# Mutating a minibinder against a hemerythrin-like protein

The target was a hemerythrin-like metal-binding protein from an uncultured Acidobacteriota bacterium.

Target sequence: MDELTKLLVKWDKSYETGIETIDNQHRTLIEMIAKFQRGVFEGKTREQLPGLLDRLITYAKYHFQWEEQMLEEKQYPELDKHRKGHRMLTDQIVDFQKRLEAGKAVAGAEVLRFLRHWITDHILETDFRYARYLREKQTPPPVSSIVSG

Starting binder, 70 residues, and the first reference: DFEWLREEFKDASPRELVRLMRNFKREFPDDDDGGDLREDFREIARAFARLLREKGDDPDALREFRAILR

Folding the sequences together gives this model.
């Protein structure tokens, strides 16, 4: 899916990892972004952006912790890399908050593009990687490989 | 992008659509700086024009919409 050619984010079934709790959390993040998108068209970017970033990072930290705990329990071999990606995503939001606190002007289109990349390229793409790994470990064994004992 | 706009603003009048597009244009940086954002703007503008035509012909709204694109 070429999400980079679209500016606006909308929940779509193609984002589902197959892990219900993760999918619900991803949907919550995407719906936060979509509500902000409506605010941009309504001329409310500067009014709503600080609150969006606060809610986004708060929920994202909860989501990342839940995800990392699940992956640790499942012994996901790339967990350290996944944690590093989460820290980078968290830092991106914090850096954006610092720009706003410093009084730097930020265009709504810039924010929408950032949020699209933030949610689609990193969270959903890297999460599909572990979802694929977990599915492959649960693939039914070939008939000839089933042995007693 | 068109599907989200159609669903989100399905009840908007032609005048409301023009106002929404005007607000959105103000959220783009100077045209001299933005290659990729320029294409994003054009895509959204085409989606709005399509939606505006679906609401029925409103010559004043269309005229105002075209003025926004300049």
């Amino acid at each position: 899916m070429d999400e980079l050619t679209k500016l606006l984010v909308k929940w779509d079934k193609s984002y589902e990892t197959g892990i219900e709790t993760i999918d619900n959390q991803h949907r919550t993040l995407i719906e936060m972004i979509a509500k902000f998108q409506r605010g941009v068209f309504e001329g409310k970017t500067r009014e709503q952006l600080p609150g969006l970033l606060d809610r986004l990072i708060t929920y994202a930290k909860y989501h990342f912790q839940w995800e990392e705990q699940m992956l640790e329990e499942k012994q996901y071999p790339e967990l350290d890399k996944h944690r590093k990606g989460h820290r980078m995503l968290t830092d991106q939001i914090v850096d954006f908050q610092k720009r706003l606190e410093a009084g730097k002007a930020v265009a709504g289109a810039e924010v929408l593009r950032f949020l699209r990349h933030w949610i689609t390229d990193h969270i959903l793409e890297t999460d599909f990687r572990y979802a694929r790994y977990l599915r492959e470990k649960q693939t039914p064994p070939p008939v000839s490989s089933i042995v007693s004992g | 992008d068109f599907e989200w706009l159609r669903e989100e603003f399905k009840d908007a009048s032609p005048r409301e659509l023009v106002r929404l597009m005007r607000n959105f244009k103000r959220e783009f940086p100077d045209d001299d700086d933005g290659g990729d954002l320029r294409e994003d703007f054009r895509e959204i503008a085409r989606a709005f024009a399509r939606l505006l035509r679906e609401k029925g012909d409103d010559p004043d709204a269309l005229r105002e919409f075209r003025a926004i694109l300049r």

All structures and binding outcomes here were computed, and none was measured.

## Trial 1: E7G, D40E, F48L

The main thing about E7G, D40E and F48L was that they greatly weakened the predicted interaction. The variant could not be placed reliably, so only the old contacts offered clues. Binder E7 and D40 had formed salt bridges with target K10 and R113, and F48 had rested on target F41. Glycine removed a charge and may have loosened helix 1, while leucine gave up an aromatic ring.

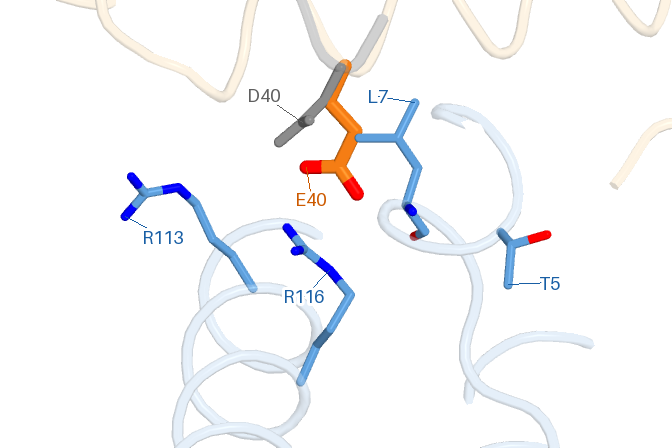
D40E with target T5, L7, R113 and R116, showing the old side chain in gray, the new in orange and the target in blue. Dashes in these pictures mark polar contacts in a single prediction; the text goes by what most predictions agree on, which may be fewer bonds.

## Trial 2: L20P, L37Y, I44V

With L20P, L37Y and I44V built in, the target gained a tighter predicted partner, which became the reference. In helix 3, Y37 kept leucine's contacts with target A109 and R113 and added E110, plausibly because a polar aromatic suits charged surroundings. P20 kept target F41 but left E42, and V44 exchanged F41 for L7 while holding L8. Binder E27 also gained a salt bridge to target R46. No mutation could be credited alone.

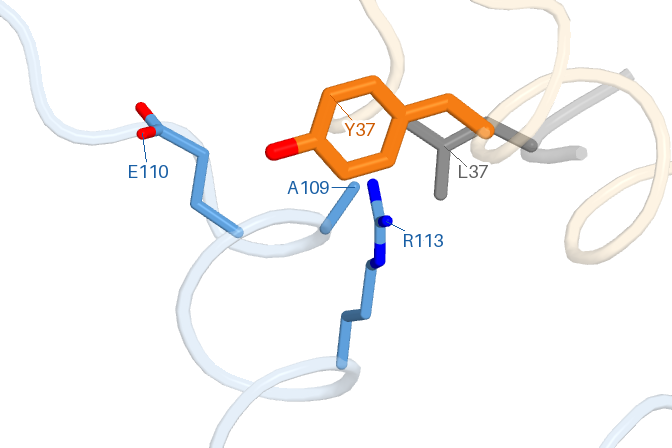
L37Y beside target A109, E110 and R113.

## Trial 3: E8D, E43S, F48T

Predicted affinity after E8D, E43S and F48T turned out far lower, with no dependable binding mode. Binder E8 had lain against target R38, close to the like charge of E42, and E43 against target T5. All three side chains got shorter, and threonine probably covered target F41 poorly compared with phenylalanine.

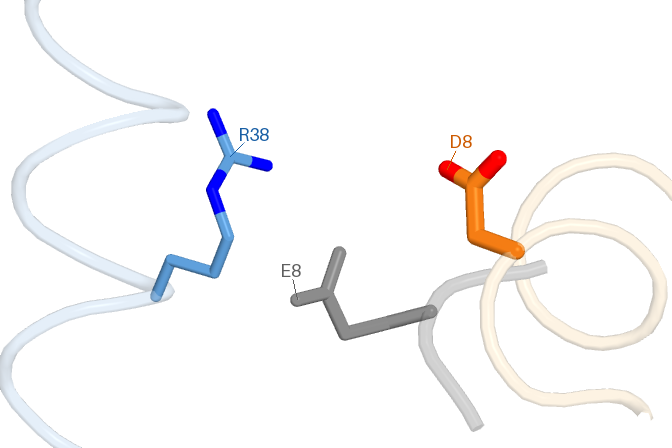
E8D near target R38, with the variant overlaid on the earlier pose.

## Trial 4: D1W, V44S, F48Y

When D1W, V44S and F48Y entered the reference, predicted binding declined steeply and the docking became uncertain. Binder D1 had hydrogen-bonded to the backbone of target L7 and L8, and V44 had packed on those leucines. Tryptophan may have crowded that loop, while serine and tyrosine brought hydroxyls into hydrophobic contacts, tyrosine at target F41.

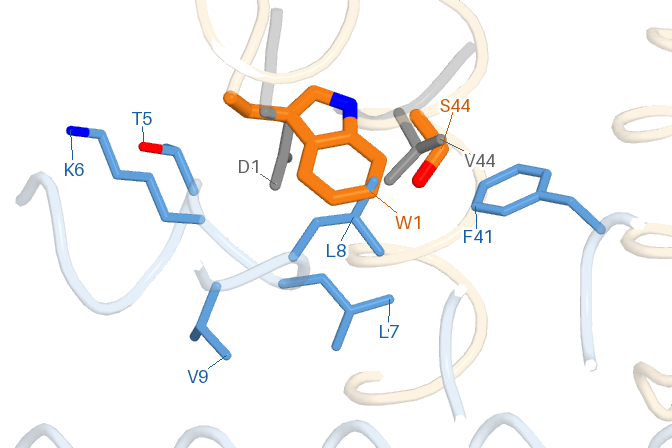
D1W and V44S overlaid on the earlier pose, with target T5, K6, L7, L8, V9 and F41.

## Trial 5: D1S, R6K, F28V

For D1S, R6K and F28V, the computed verdict was an improved binder, and the reference moved on. S1 replaced aspartate's contacts with backbone-to-backbone hydrogen bonds to target T5 and L8. V28 only grazed target A109, where phenylalanine had touched both A109 and L7, and position 6 had no persistent contact either way. Binder F2 and P29 picked up target L4 and A107, so the gain may have come from a resettling of the interface edges.

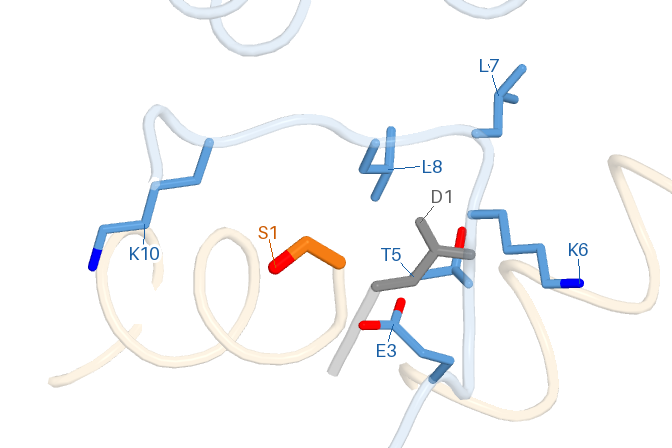
D1S among target E3, T5, K6, L7, L8 and K10.

## Trial 6: E8M, D31V, L69V

What mattered about E8M, D31V and L69V was that they strengthened the predicted interaction, giving a new reference. Binder E8 had by then formed a salt bridge with target R38, but still sat near E42. Methionine gave up the bridge, removed the repulsion and packed across R38, F41 and E42. Positions 31 and 69 made no lasting target contact, so M8 was the likeliest cause, though it was not tested alone.

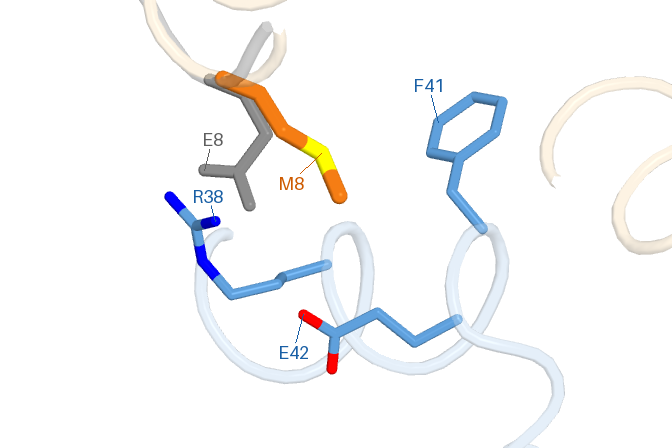
E8M against target R38, F41 and E42.

## Trial 7: E27Q, V28A, R50E

Given E27Q, V28A and R50E, the binder was predicted to be a far looser partner, with no trustworthy pose. In helix 2, E27 had packed on target V40, T45 and G108, paired with R46, and hydrogen-bonded to the backbone of G108 and A109. Glutamine kept the shape but lacked the charge for R46. V28 had contributed little contact, while R50E reversed a charge beside target L4.

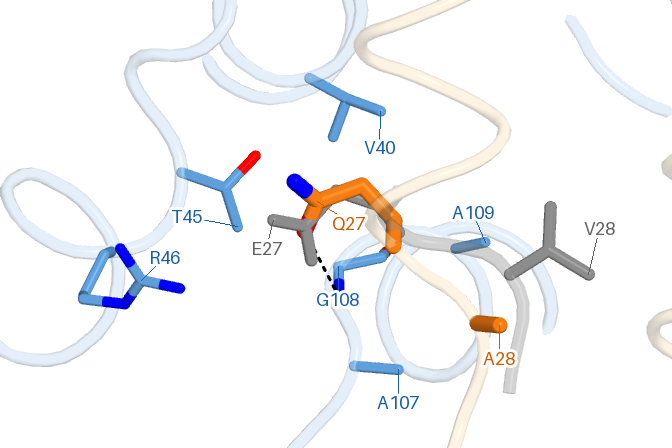
E27Q and V28A with target V40, T45, R46, A107, G108 and A109.

## Trial 8: E27V, D40E, E43L

Computed affinity following E27V, D40E and E43L came out much lower, although the complex could still be read. V27 kept the packing and the backbone bond to target A109, but lost the R46 salt bridge and the hydrogen bond to G108. L43 shifted from target T5 to E3 and L7, dropping a hydrogen bond to the K6 backbone. E40 reached target R116 as well as R113. I suspect the lost polar anchors outweighed that addition.

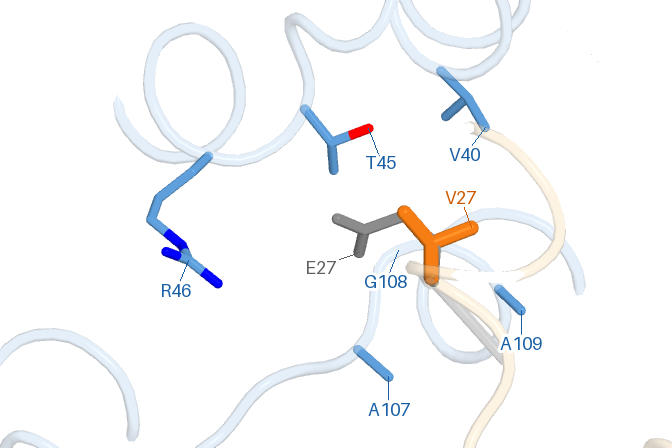
E27V facing target V40, T45, R46, A107, G108 and A109.

## Trial 9: M8F, F9L, F24L

Once M8F, F9L and F24L were introduced, predicted binding fell sharply and no convincing complex emerged. All three original side chains had touched target F41, with F24 also bridging to L7 and A109. The replacements were all hydrophobic, which suggested that shape mattered here: two rings were removed, and a rigid one replaced a flexible methionine.

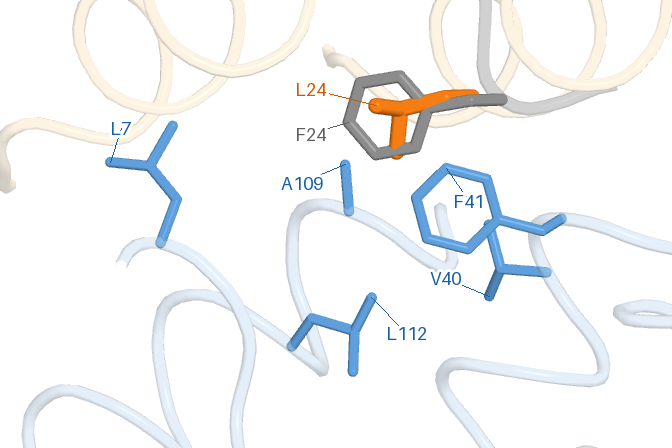
F24L with target L7, V40, F41, A109 and L112.

## Trial 10: N23Q, Y37W, F48Y

The N23Q, Y37W and F48Y variant was judged a badly impaired binder in the prediction, its placement unresolved. Binder N23 had hydrogen-bonded to the backbone of target F41, and glutamine's extra methylene may have overshot it. Tryptophan added bulk against target E110 and R113. This was also the fourth heavy loss involving F48, always alongside other mutations.

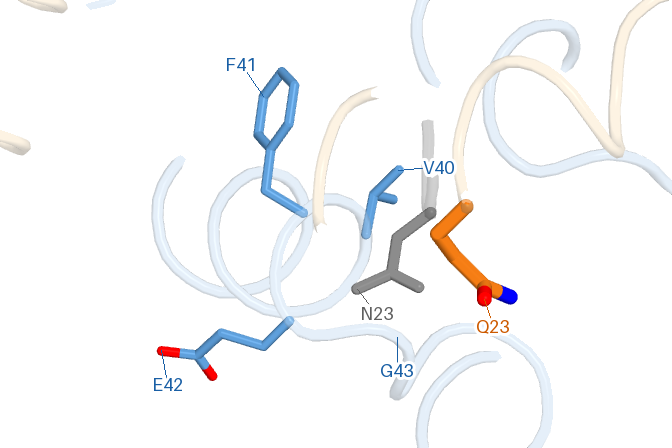
N23Q superposed on the earlier pose, near target V40, F41, E42 and G43.

## Trial 11: F24Y, P29L, V44T

The point about F24Y, P29L and V44T was that they severely weakened the modelled interaction, leaving the pose in doubt. Binder F24 and V44 both packed on target F41 in the reference, and each gained a hydroxyl, which is costly to bury without a partner. P29L also removed a rigid loop residue that had touched target A107.

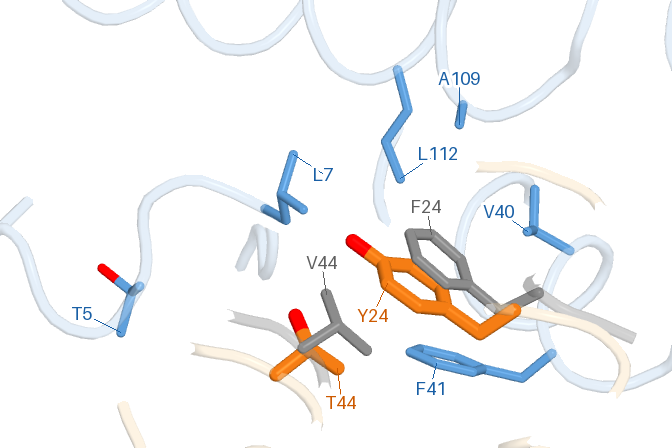
F24Y and V44T with target T5, L7, V40, F41, A109 and L112.

## Trial 12: F2M, P20S, E43R

Carrying F2M, P20S and E43R, the binder offered the target a looser predicted partner. M2 still touched target L4, and S20 added a hydrogen bond to the F41 backbone. R43 formed a salt bridge with target E3 but abandoned T5 and the K6 backbone. Elsewhere, binder L5 lost target F41 and binder F24 lost L7, so the new polar bonds apparently did not repay the disturbance.

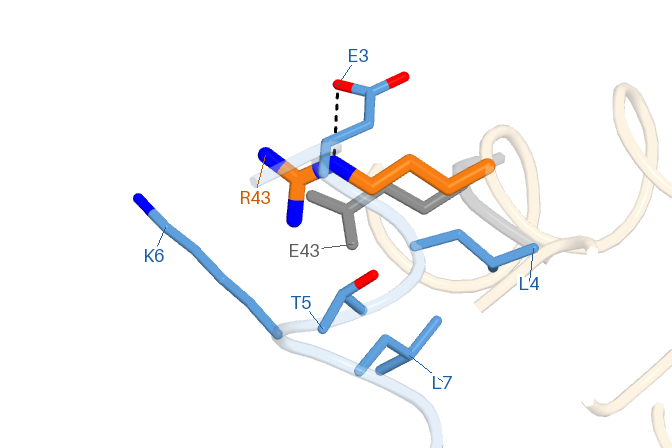
E43R beside target E3, L4, T5, K6 and L7.

## Trial 13: M8I, N23M, E27R

Expected affinity with M8I, N23M and E27R proved far lower, and the binder found no reliable position. Arginine put a positive charge where glutamate had paired with target R46. Methionine could not reproduce N23's hydrogen bond to the target F41 backbone, and branched isoleucine probably lacked M8's reach.

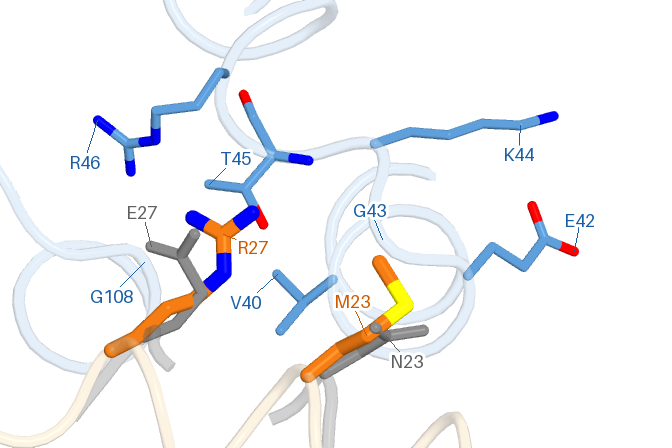
E27R and N23M laid onto the earlier pose, with target V40, E42, G43, K44, T45, R46 and G108.

## Trial 14: E3H, E27D, A47H

When E3H, E27D and A47H went into the reference, modelled binding dropped heavily, without a credible pose. Aspartate kept the charge at 27 but may have been too short to serve both target R46 and G108. Histidine could equally have crowded target T5, where A47 had fitted. Binder E3 had only brushed target K10.

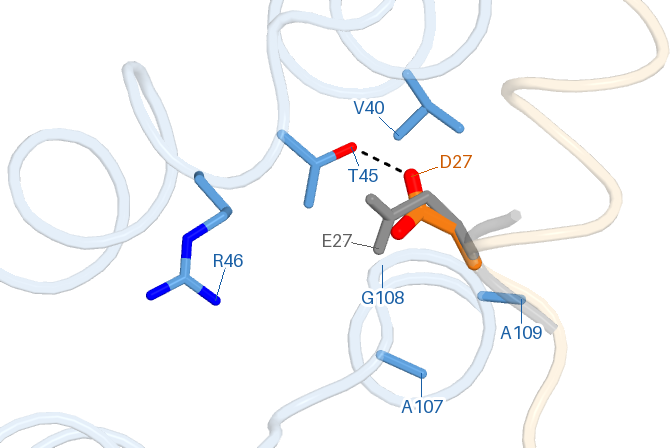
E27D with target V40, T45, R46, A107, G108 and A109.

## Trial 15: F2R, N23M, D40Y

On F2R, N23M and D40Y, the predicted verdict was a greatly impaired binder whose orientation was unclear. Tyrosine removed the acid that had paired with target R113, methionine again removed the amide that bonded to target F41, and arginine put a charge against target L4. Any of these could have contributed.

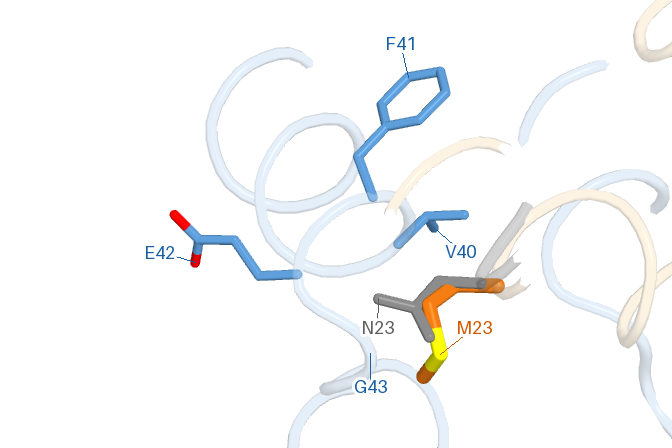
N23M overlaid on the earlier pose, beside target V40, F41, E42 and G43.

## Trial 16: S1G, F2Y, P20L

The upshot of S1G, F2Y and P20L was a weaker predicted interaction. G1 kept its backbone bond to target L8 but lost the one to T5, perhaps through added flexibility. Y2 stayed on target L4, and L20 regained E42. Binder M8, D36 and R50 lost packing on target F41, R113 and L4, respectively, though the contacts did not show which mutation was responsible.

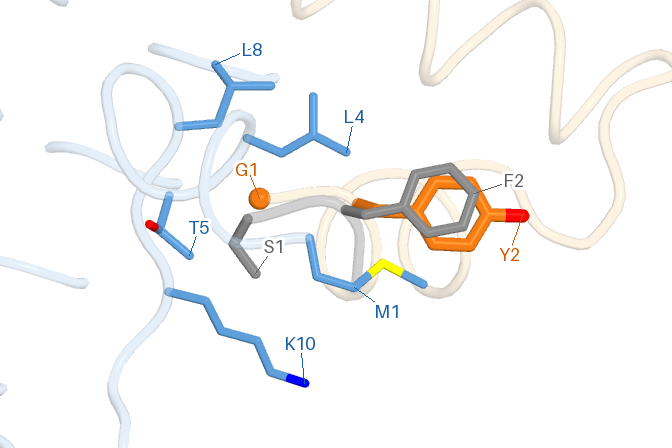
S1G and F2Y near target M1, L4, T5, L8 and K10.

## The resulting design

The best design was the reference from trial 6, carrying L20P, L37Y, I44V, D1S, R6K, F28V, E8M, D31V and L69V. It had a confidently modelled interface and was predicted to bind far better than the start.

Final sequence: SFEWLKEMFKDASPRELVRPMRNFKREVPDVDDGGDYREDFREVARAFARLLREKGDDPDALREFRAIVR

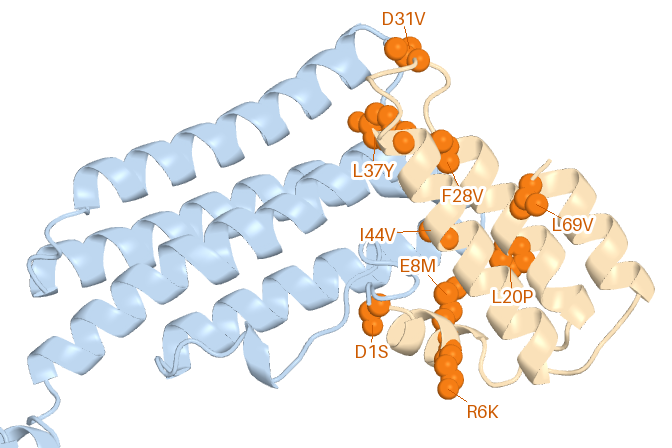
The final complex, with the target pale blue, the binder pale orange and side chains that differ from the start as orange spheres.

## What the target wanted

The predictions favored a close hydrophobic fit around target F41, supplied by binder W4, L5, M8, F9, P20, F24, V44 and F48. Methionine suited position 8, between target R38 and E42, and phenylalanine remained preferred at 24 and 48.

Around that core, they favored polar side chains of particular length: asparagine at 23 for the target F41 backbone, glutamate at 27 for R46 and G108, and aspartates at 36 and 40 for R113, with Y37 alongside. Binder S1, F2, E43, A47 and R50 held the target's N-terminal stretch through backbone bonds and packing.

Since mutations always came in threes, these preferences were inferences. On that footing, the predictions argued against adding hydroxyls at 24, 44 or 48, reshaping the aromatic core, replacing N23, or altering the charge or reach of E27, even for a new salt bridge elsewhere.